The target, the S4 RNA-binding domain of tyrosine--tRNA ligase from Opitutus terrae, has the sequence: APLVELLVHAGLAPSKGQARKDIDGGGIYVNNARVGEASRAVTTGELLFGKYLLLRKGKRTYTVVKI

The starting binder, a nanobody (VHH), has the sequence: QVQLVESGGGLVQPGGSLRLSCAASGFYSGFMGSGALGWFRQAPGQGLEAVAAIELPEGEDYYADSVKGRFTISRDNSKNTLYLQMNSLRAEDTAVYYCAAMLSRDNSSNVFDIYWGQGTLVTVSS

Predicted complex (target, then binder):
């Protein structure tokens, strides 16, 4: 699934446009690794235990999405 | 507010064992709610690695490949405590271990808020 759509679904961004800005600004992490490409999709290799996606905005705002 | 406090870390020789505990408080329904509990670790200079998780209220246990067969996650719902039994420890298991609770957001079945403990250091040194 596209990362921007997951960020909106998780409530970490209010819109896809803001999600893209947050990614371009370096404030978005997947499994605690910073991501910089706003158009990317999340891959199955990035799922914890094949099931959970750990998302972070900034230093302390975490959300987990079960895929 | 959810609070998680880890304990049980320390210095151990390779091949040894430790049991980590995570005391939880502030949960709306204790461990009876929907979500998951887990252990993560971070070695010096490395990113955070998911180690093990258990689904709530009932569900599967999950383990990272690097710890399968050596680590066991468990819980005691009467004490709201999560455990990680670590056997056959190796130098590469050296890390700060964090307890985590993933709790369902409102009426969403697939989005979870996550809460972290402060961490407990495990050092495996020959």
């Amino acid at each position: 699934a596209p990362l921007v759509e997951l960020l909106v679904h998780a409530g970490l961004a209010p819109s896809k446009g803001q999600a893209r800005k947050d990614i371009d600004g370096g404030g978005i992490y997947v499994n605690n690794a910073r991501v910089g490409e706003a158009s990317r999709a999340v891959t199955t290799g990035e799922l914890l235990f094949g099931k959970y996606l750990l998302l972070r905005k900034g230093k302390r705002t975490y959300t987990v999405v079960k895929i | 507010q959810v609070q998680l406090v880890e304990s049980g870390g320390g210095l151990v020789q390779p091949g040894g064992s430790l049991r980590l505990s995570c005391a939880a408080s502030g949960f709306y329904s204790g461990f009876m709610g929907s979500g998951a509990l887990g252990w993560f670790r971070q070695a010096p200079g490395q990113g955070l690695e998911a180690v093990a998780a258990i689904e709530l209220p009932e569900g599967e246990d999950y383990y990272a490949d690097s710890v399968k067969g050596r680590f066991t996650i468990s819980r005691d719902n009467s004490k709201n405590t999560l455990y990680l039994q670590m056997n056959s420890l190796r130098a590469e298991d050296t890390a700060v271990y964090y307890c985590a609770a993933m709790l369902s957001r409102d009426n969403s079945s697939n989005v979870f808020d996550i809460y972290w403990g402060q961490g407990t250091l495990v050092t495996v040194s020959s």

Residues are numbered sequentially along each chain, not by an antibody scheme. The site on the target comprises a strand surface (Y52, L54 and Y62 to K66), helical residues H9 and A10, and loop residues including N32, L48, F49 and K51. The binder's CDR3 lies along the strands and reaches the helix, while its CDR2 and framework cover the loops. All structures and effects on binding described here are computational predictions, not measurements.

The first design combines the swaps N110->D and I114->F, and is predicted to perform about as well as the starting binder. Like the asparagine, D110 hydrogen-bonds to target H9 and pairs its backbone with K66, though its packing shifts from K66 to H9. F114 meets the same target residues as the isoleucine, L54, Y62 and V64. The starting binder remains the working design, on which further swaps are made.

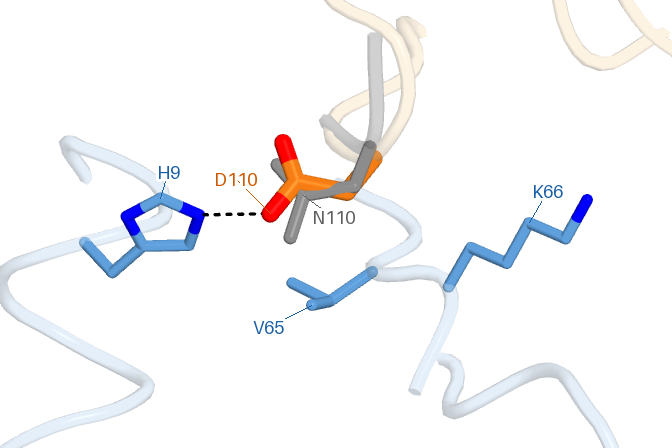
N110->D beside target H9, V65 and K66, with the old side chain gray, the new one orange and target residues blue. The close-ups each come from a single predicted structure, whose polar contacts are dashed; a bond that most other predictions lack is treated as absent in the text.

Adding N110->L and I114->Y should make binding far weaker. These CDR3 swaps replace a polar partner of target H9 with a hydrocarbon and introduce a larger, hydroxyl-bearing ring where isoleucine meets target L54, Y62 and V64. The binder cannot be placed reliably, so contacts offer no explanation, and neither swap is kept.

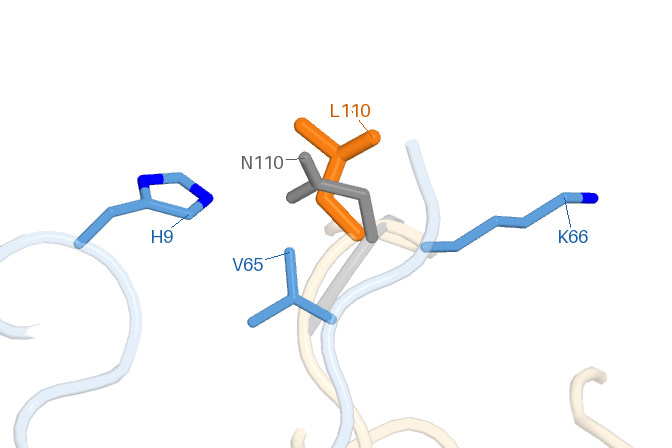
N110->L with target H9, V65 and K66.

For S104->R, the predicted effect is favorable. Neither serine nor arginine at this CDR3 position touches the target consistently, but binder N110 gains a further hydrogen bond to the backbone of target K66. An indirect effect on the loop's conformation is plausible, though not established. R104 enters the working design.

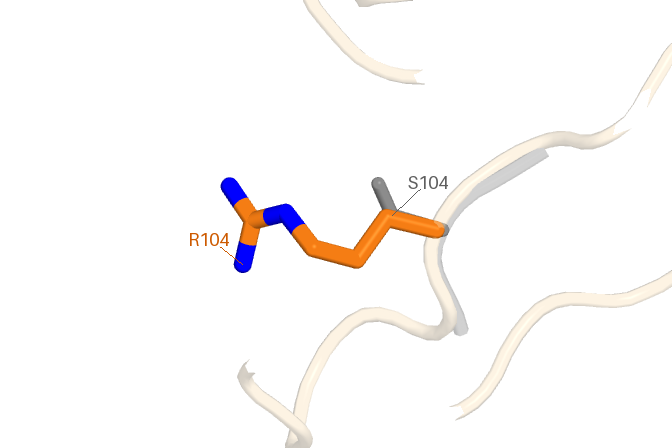
S104->R, with no target residue near enough to be drawn.

Carrying I114->F alone, the binder is predicted to underperform the working design. The isoleucine here touches target Y62 and V64, and the ring also reaches L54. This broader contact does not account for the decline, and I114 stays.

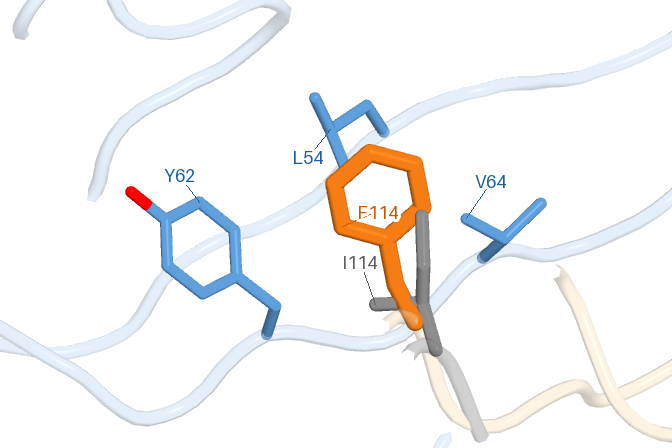
I114->F with target L54, Y62 and V64.

The design pairing N110->D with I114->F, now in the presence of R104, performs worse in the prediction. F114 again extends to target L54. D110 keeps the bond to target H9 and the backbone pairing with K66, but gives up the additional K66 hydrogen bond and leans on H9 instead of K66. Since I114->F alone also falls short, the aspartate need not be responsible.

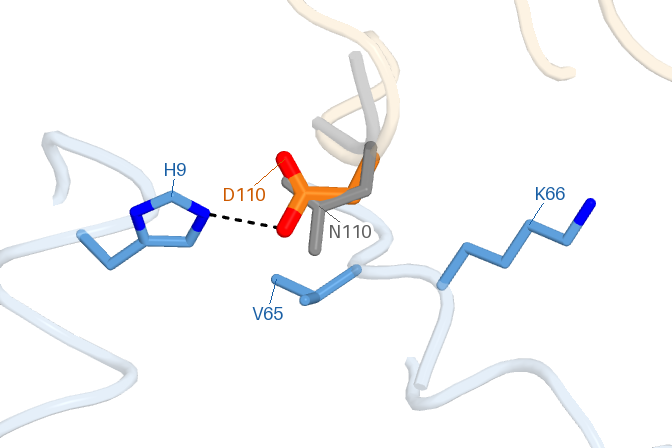
N110->D with target H9, V65 and K66.

Introducing R105->K and I114->V should weaken binding. Lysine preserves the hydrogen bond to the backbone of target A10, and valine touches target T63 as well as Y62 and V64. Elsewhere, binder M102 parts from target Y52, and binder F112 from target K66. Together, these conservative swaps may shift how CDR3 sits, and both are set aside.

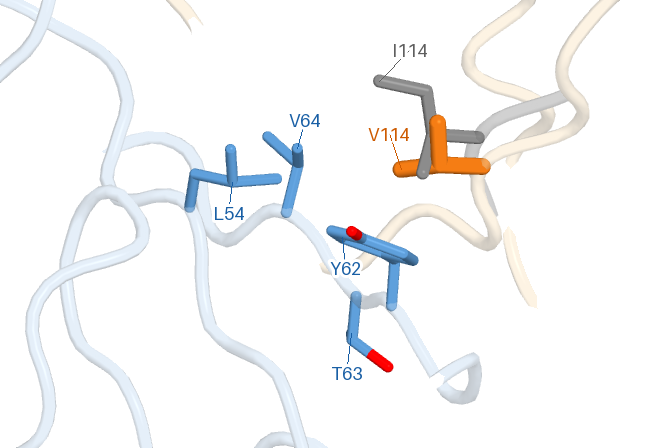
I114->V with target L54, Y62, T63 and V64.

For N110->D by itself, essentially no effect is predicted. The bond to target H9 and the backbone pairing with K66 persist, so the lost K66 packing and additional hydrogen bond appear dispensable, or offset by new packing against H9. The working design keeps N110.

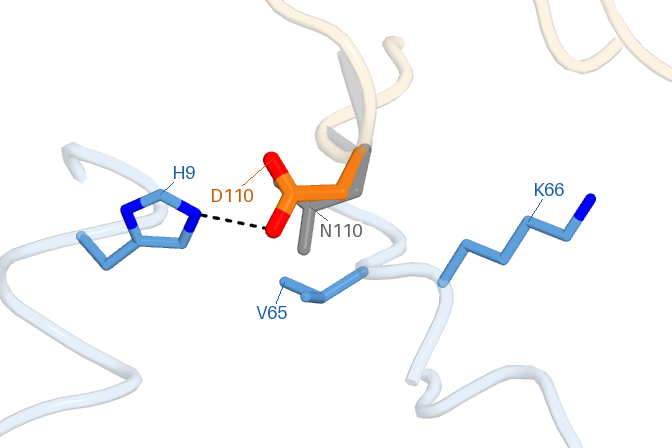
N110->D with target H9, V65 and K66.

A binder bearing Y62->D and N110->R is expected to fall short of the working design. In CDR2, D62 still touches target F49 and replaces the tyrosine's packing and hydrogen bond to target K51 with a salt bridge. R110 retains the contacts with target K66 but loses the bond to H9. An exposed charge pair may not repay these losses, although the swaps cannot be judged separately.

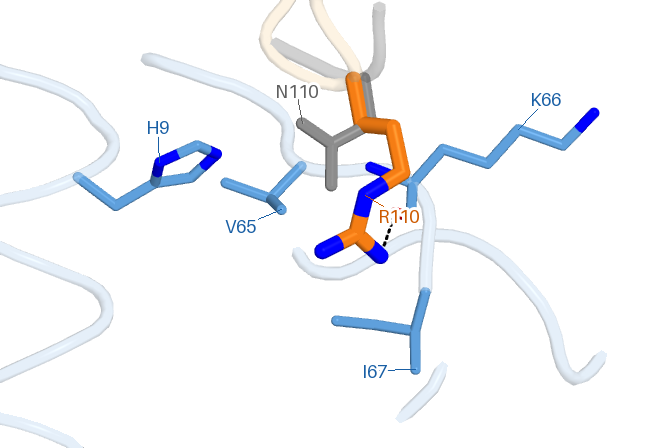
N110->R with target H9, V65, K66 and I67.

Against the target, the V111->H form is predicted to perform far worse than the working design. The valine, in CDR3, rests against target H9 and A10, whereas the histidine design yields no trustworthy arrangement of the complex. A larger, more polar ring may not fit against the helix, but there are no contacts to confirm this.

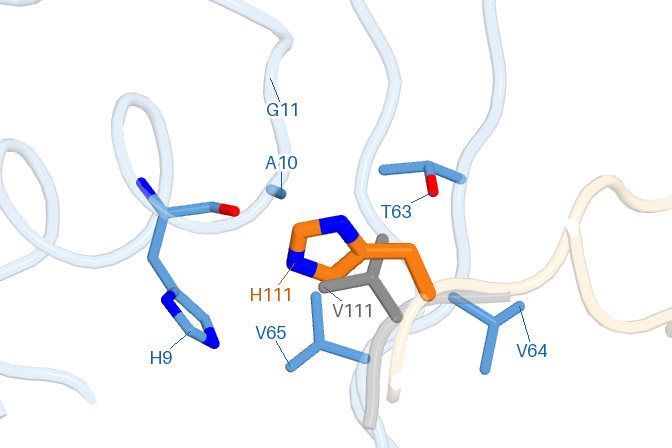
V111->H with target H9, A10, G11, T63, V64 and V65.

Adding Y62->I and M102->W should tighten binding. I62 stays against target F49 and relinquishes K51. In CDR3, W102 covers target Y52 and V64 as methionine does, but with a broad, rigid ring. Binder F112 now reaches target Y52, and binder I114 and W116 reach target L54, suggesting a closer hydrophobic fit across the strands. Both swaps enter the working design, their separate contributions unresolved by this comparison.

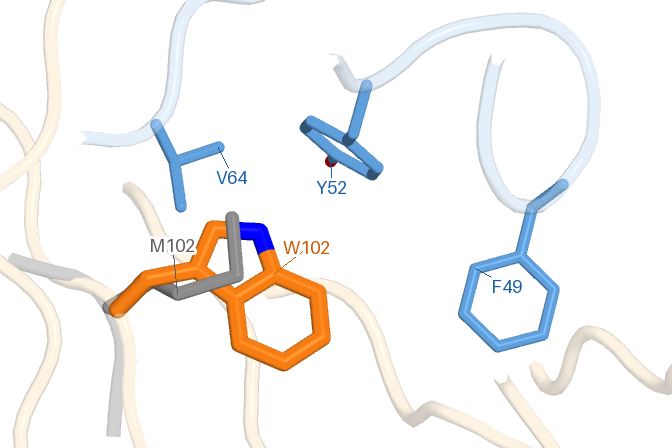
M102->W with target F49, Y52 and V64.

For R105->P with F112->Y, the prediction is unfavorable. Proline cannot supply the arginine's hydrogen bond to the backbone of target A10, and it may also constrain CDR3. Y112 retains the backbone pairing and packing with target V64 but loses the phenylalanine's contact with Y52 and K66. Either swap could contribute, and neither is kept.

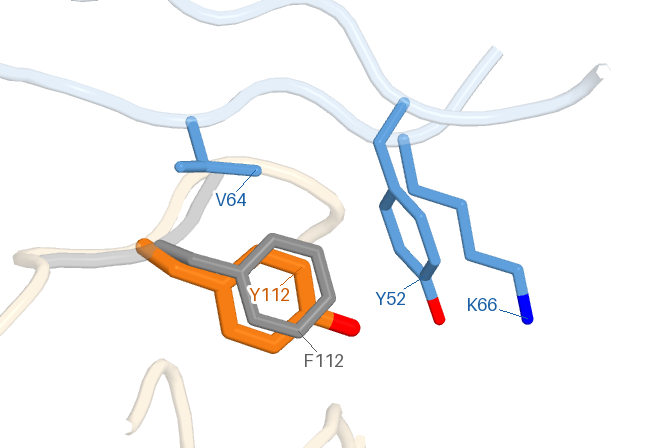
F112->Y with target Y52, V64 and K66.

With I114->F made alongside I62 and W102, the binder is predicted to outperform the working design. Both side chains contact target L54, Y62 and V64, so the visible differences lie elsewhere. Binder F40 gains target F49, binder L48 gains target N31, and binder R105 hydrogen-bonds to target T63, while binder W116 leaves target L54. Given its earlier results, the ring seems to help only with the seating that I62 and W102 provide. F114 is carried forward.

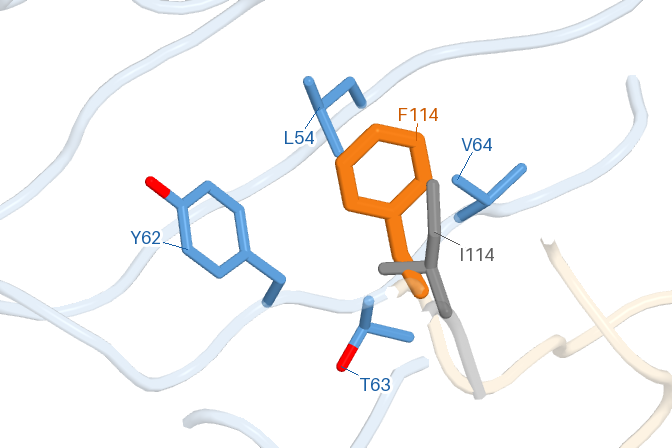
I114->F with target L54, Y62, T63 and V64.

The reversion W102->M performs far worse than the working design in the prediction. Methionine still touches target Y52 and V64 but misses F49, which the tryptophan now reaches. Binder F40 also loses target F49, and binder F112 loses target Y52. This swap isolates position 102 and suggests that the indole organizes an aromatic cluster spanning both proteins.

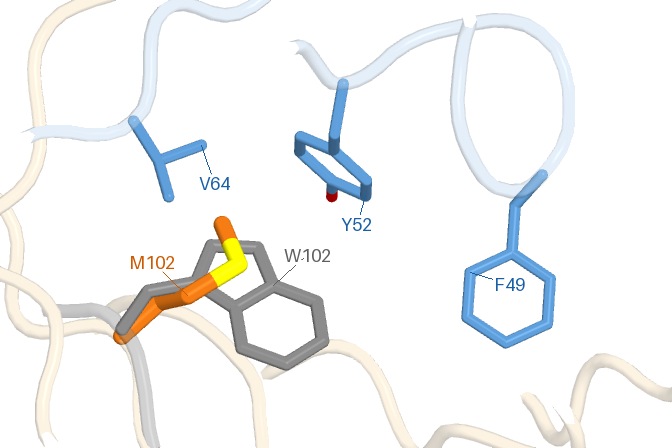
W102->M with target F49, Y52 and V64.

Making E55->S and N110->V together should loosen binding. In CDR2, the glutamate forms a salt bridge with target K51 and a hydrogen bond to Y52, while the short, neutral serine finds no lasting partner. V110 keeps the packing and backbone pairing, but loses the hydrogen bond to target H9 and the additional one to K66. The cost probably lies in these polar contacts, in unknown proportion.

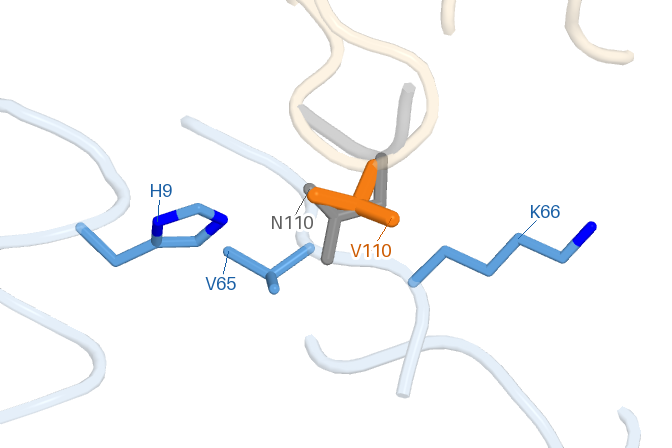
N110->V with target H9, V65 and K66.

For F112->Y alone, no appreciable effect is predicted. Tyrosine reproduces the contacts with target Y52, V64 and K66, so its hydroxyl appears tolerated. This points toward proline as the liability in the earlier pair, although position 114 has changed since. F112 stays.

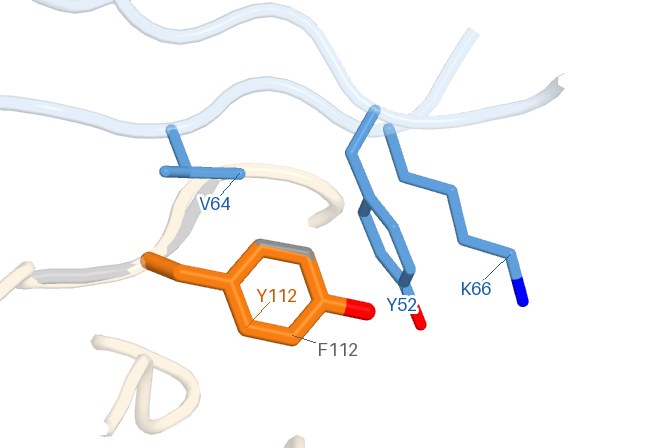
F112->Y with target Y52, V64 and K66.

The binder carrying F112->L is expected to bind less well than the working design. Leucine maintains the backbone pairing and packing with target V64 but reaches neither Y52 nor K66. Binder L48 also leaves target N31, while binder E55 settles against target K51. Taken with the tyrosine result, this suggests that position 112 needs the span of an aromatic ring.

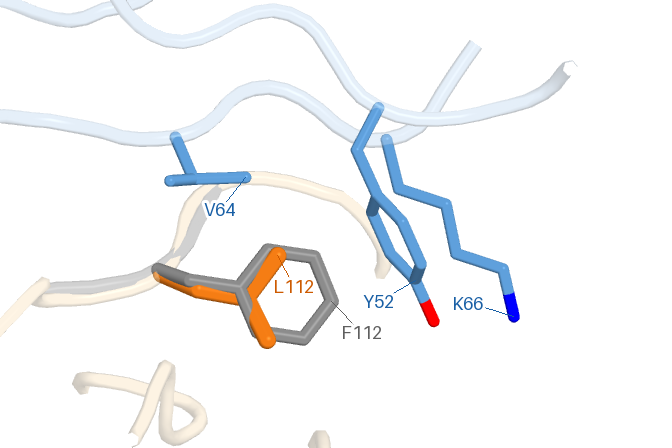
F112->L with target Y52, V64 and K66.

The design with W102->M and R105->T is predicted to perform far worse than the working design. Methionine again misses target F49, threonine loses the arginine's hydrogen bonds to target A10 and T63, and binder F112 withdraws from target Y52 and K66. Because W102->M alone causes a large decline, the threonine's share is unclear.

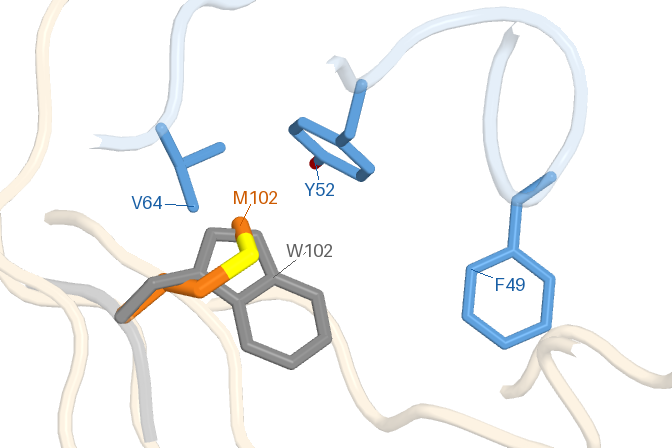
W102->M with target F49, Y52 and V64.

Adding R105->S and N110->Q should make binding weaker. Serine is apparently too short to bond with target A10 or T63. Glutamine, one methylene longer than asparagine, retains only the backbone pairing with target K66 and no longer touches H9. Both swaps thus remove links to the helix, a likely reason for the decline.

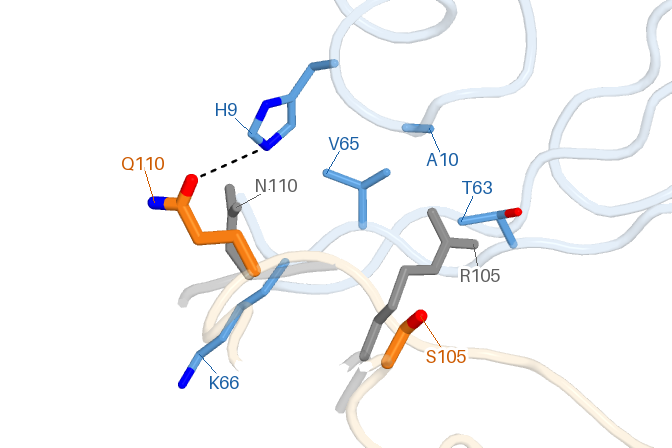
N110->Q and R105->S with target H9, A10, T63, V65 and K66.

For I62->Y with R105->P, the prediction is strongly unfavorable. The tyrosine touches target L48 in addition to F49, but proline forfeits the bonds to target A10 and T63. The framework also loosens, with binder F40, L48 and W116 losing target F49, N31 and N32, respectively. The pair may tilt the binder away from the target's loops, and neither swap is kept.

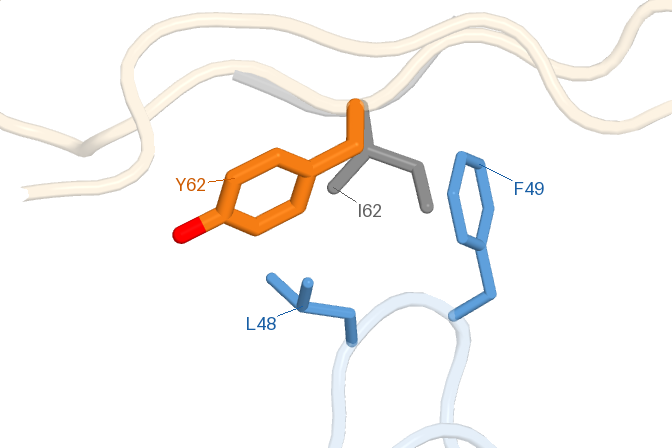
I62->Y with target L48 and F49, the old binder laid onto the new pose.

The best design overall carries Y62->I, M102->W, S104->R and I114->F. It is predicted to bind far better than the starting nanobody, with a confidently modelled interface.

Its sequence is: QVQLVESGGGLVQPGGSLRLSCAASGFYSGFMGSGALGWFRQAPGQGLEAVAAIELPEGEDIYADSVKGRFTISRDNSKNTLYLQMNSLRAEDTAVYYCAAWLRRDNSSNVFDFYWGQGTLVTVSS

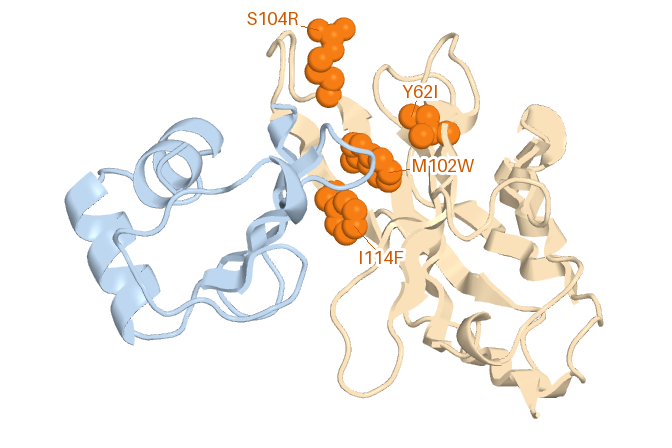
The whole final complex, with the target pale blue, the binder pale orange and side chains that differ from the start as orange spheres.

The predictions favor a binder that lays aromatic CDR3 side chains across the target's F49, Y52, L54, Y62 and V64. Tryptophan at binder position 102 has the clearest support. Position 112 accepts phenylalanine or tyrosine, while phenylalanine at 114 helps only in the design already holding I62 and W102. Binder I62 and the framework residues F40 and A50 extend this hydrophobic cover around target F49.

Around that core, the favored designs keep a compact valine at 111 against the helix, backbone pairing from 110 and 112 to the target strand, and asparagine or aspartate at 110 to bond with target H9. Arginine at 104 helps without a persistent contact of its own. Binder R105, reaching target A10 and T63, and binder E55, paired with target K51, also appear worth keeping, although the evidence comes only from combined swaps. The predictions argue against methionine at 102, histidine at 111 and leucine at 112, and more tentatively against proline or short side chains at 105 and swaps at 110 that give up the hydrogen bond to target H9.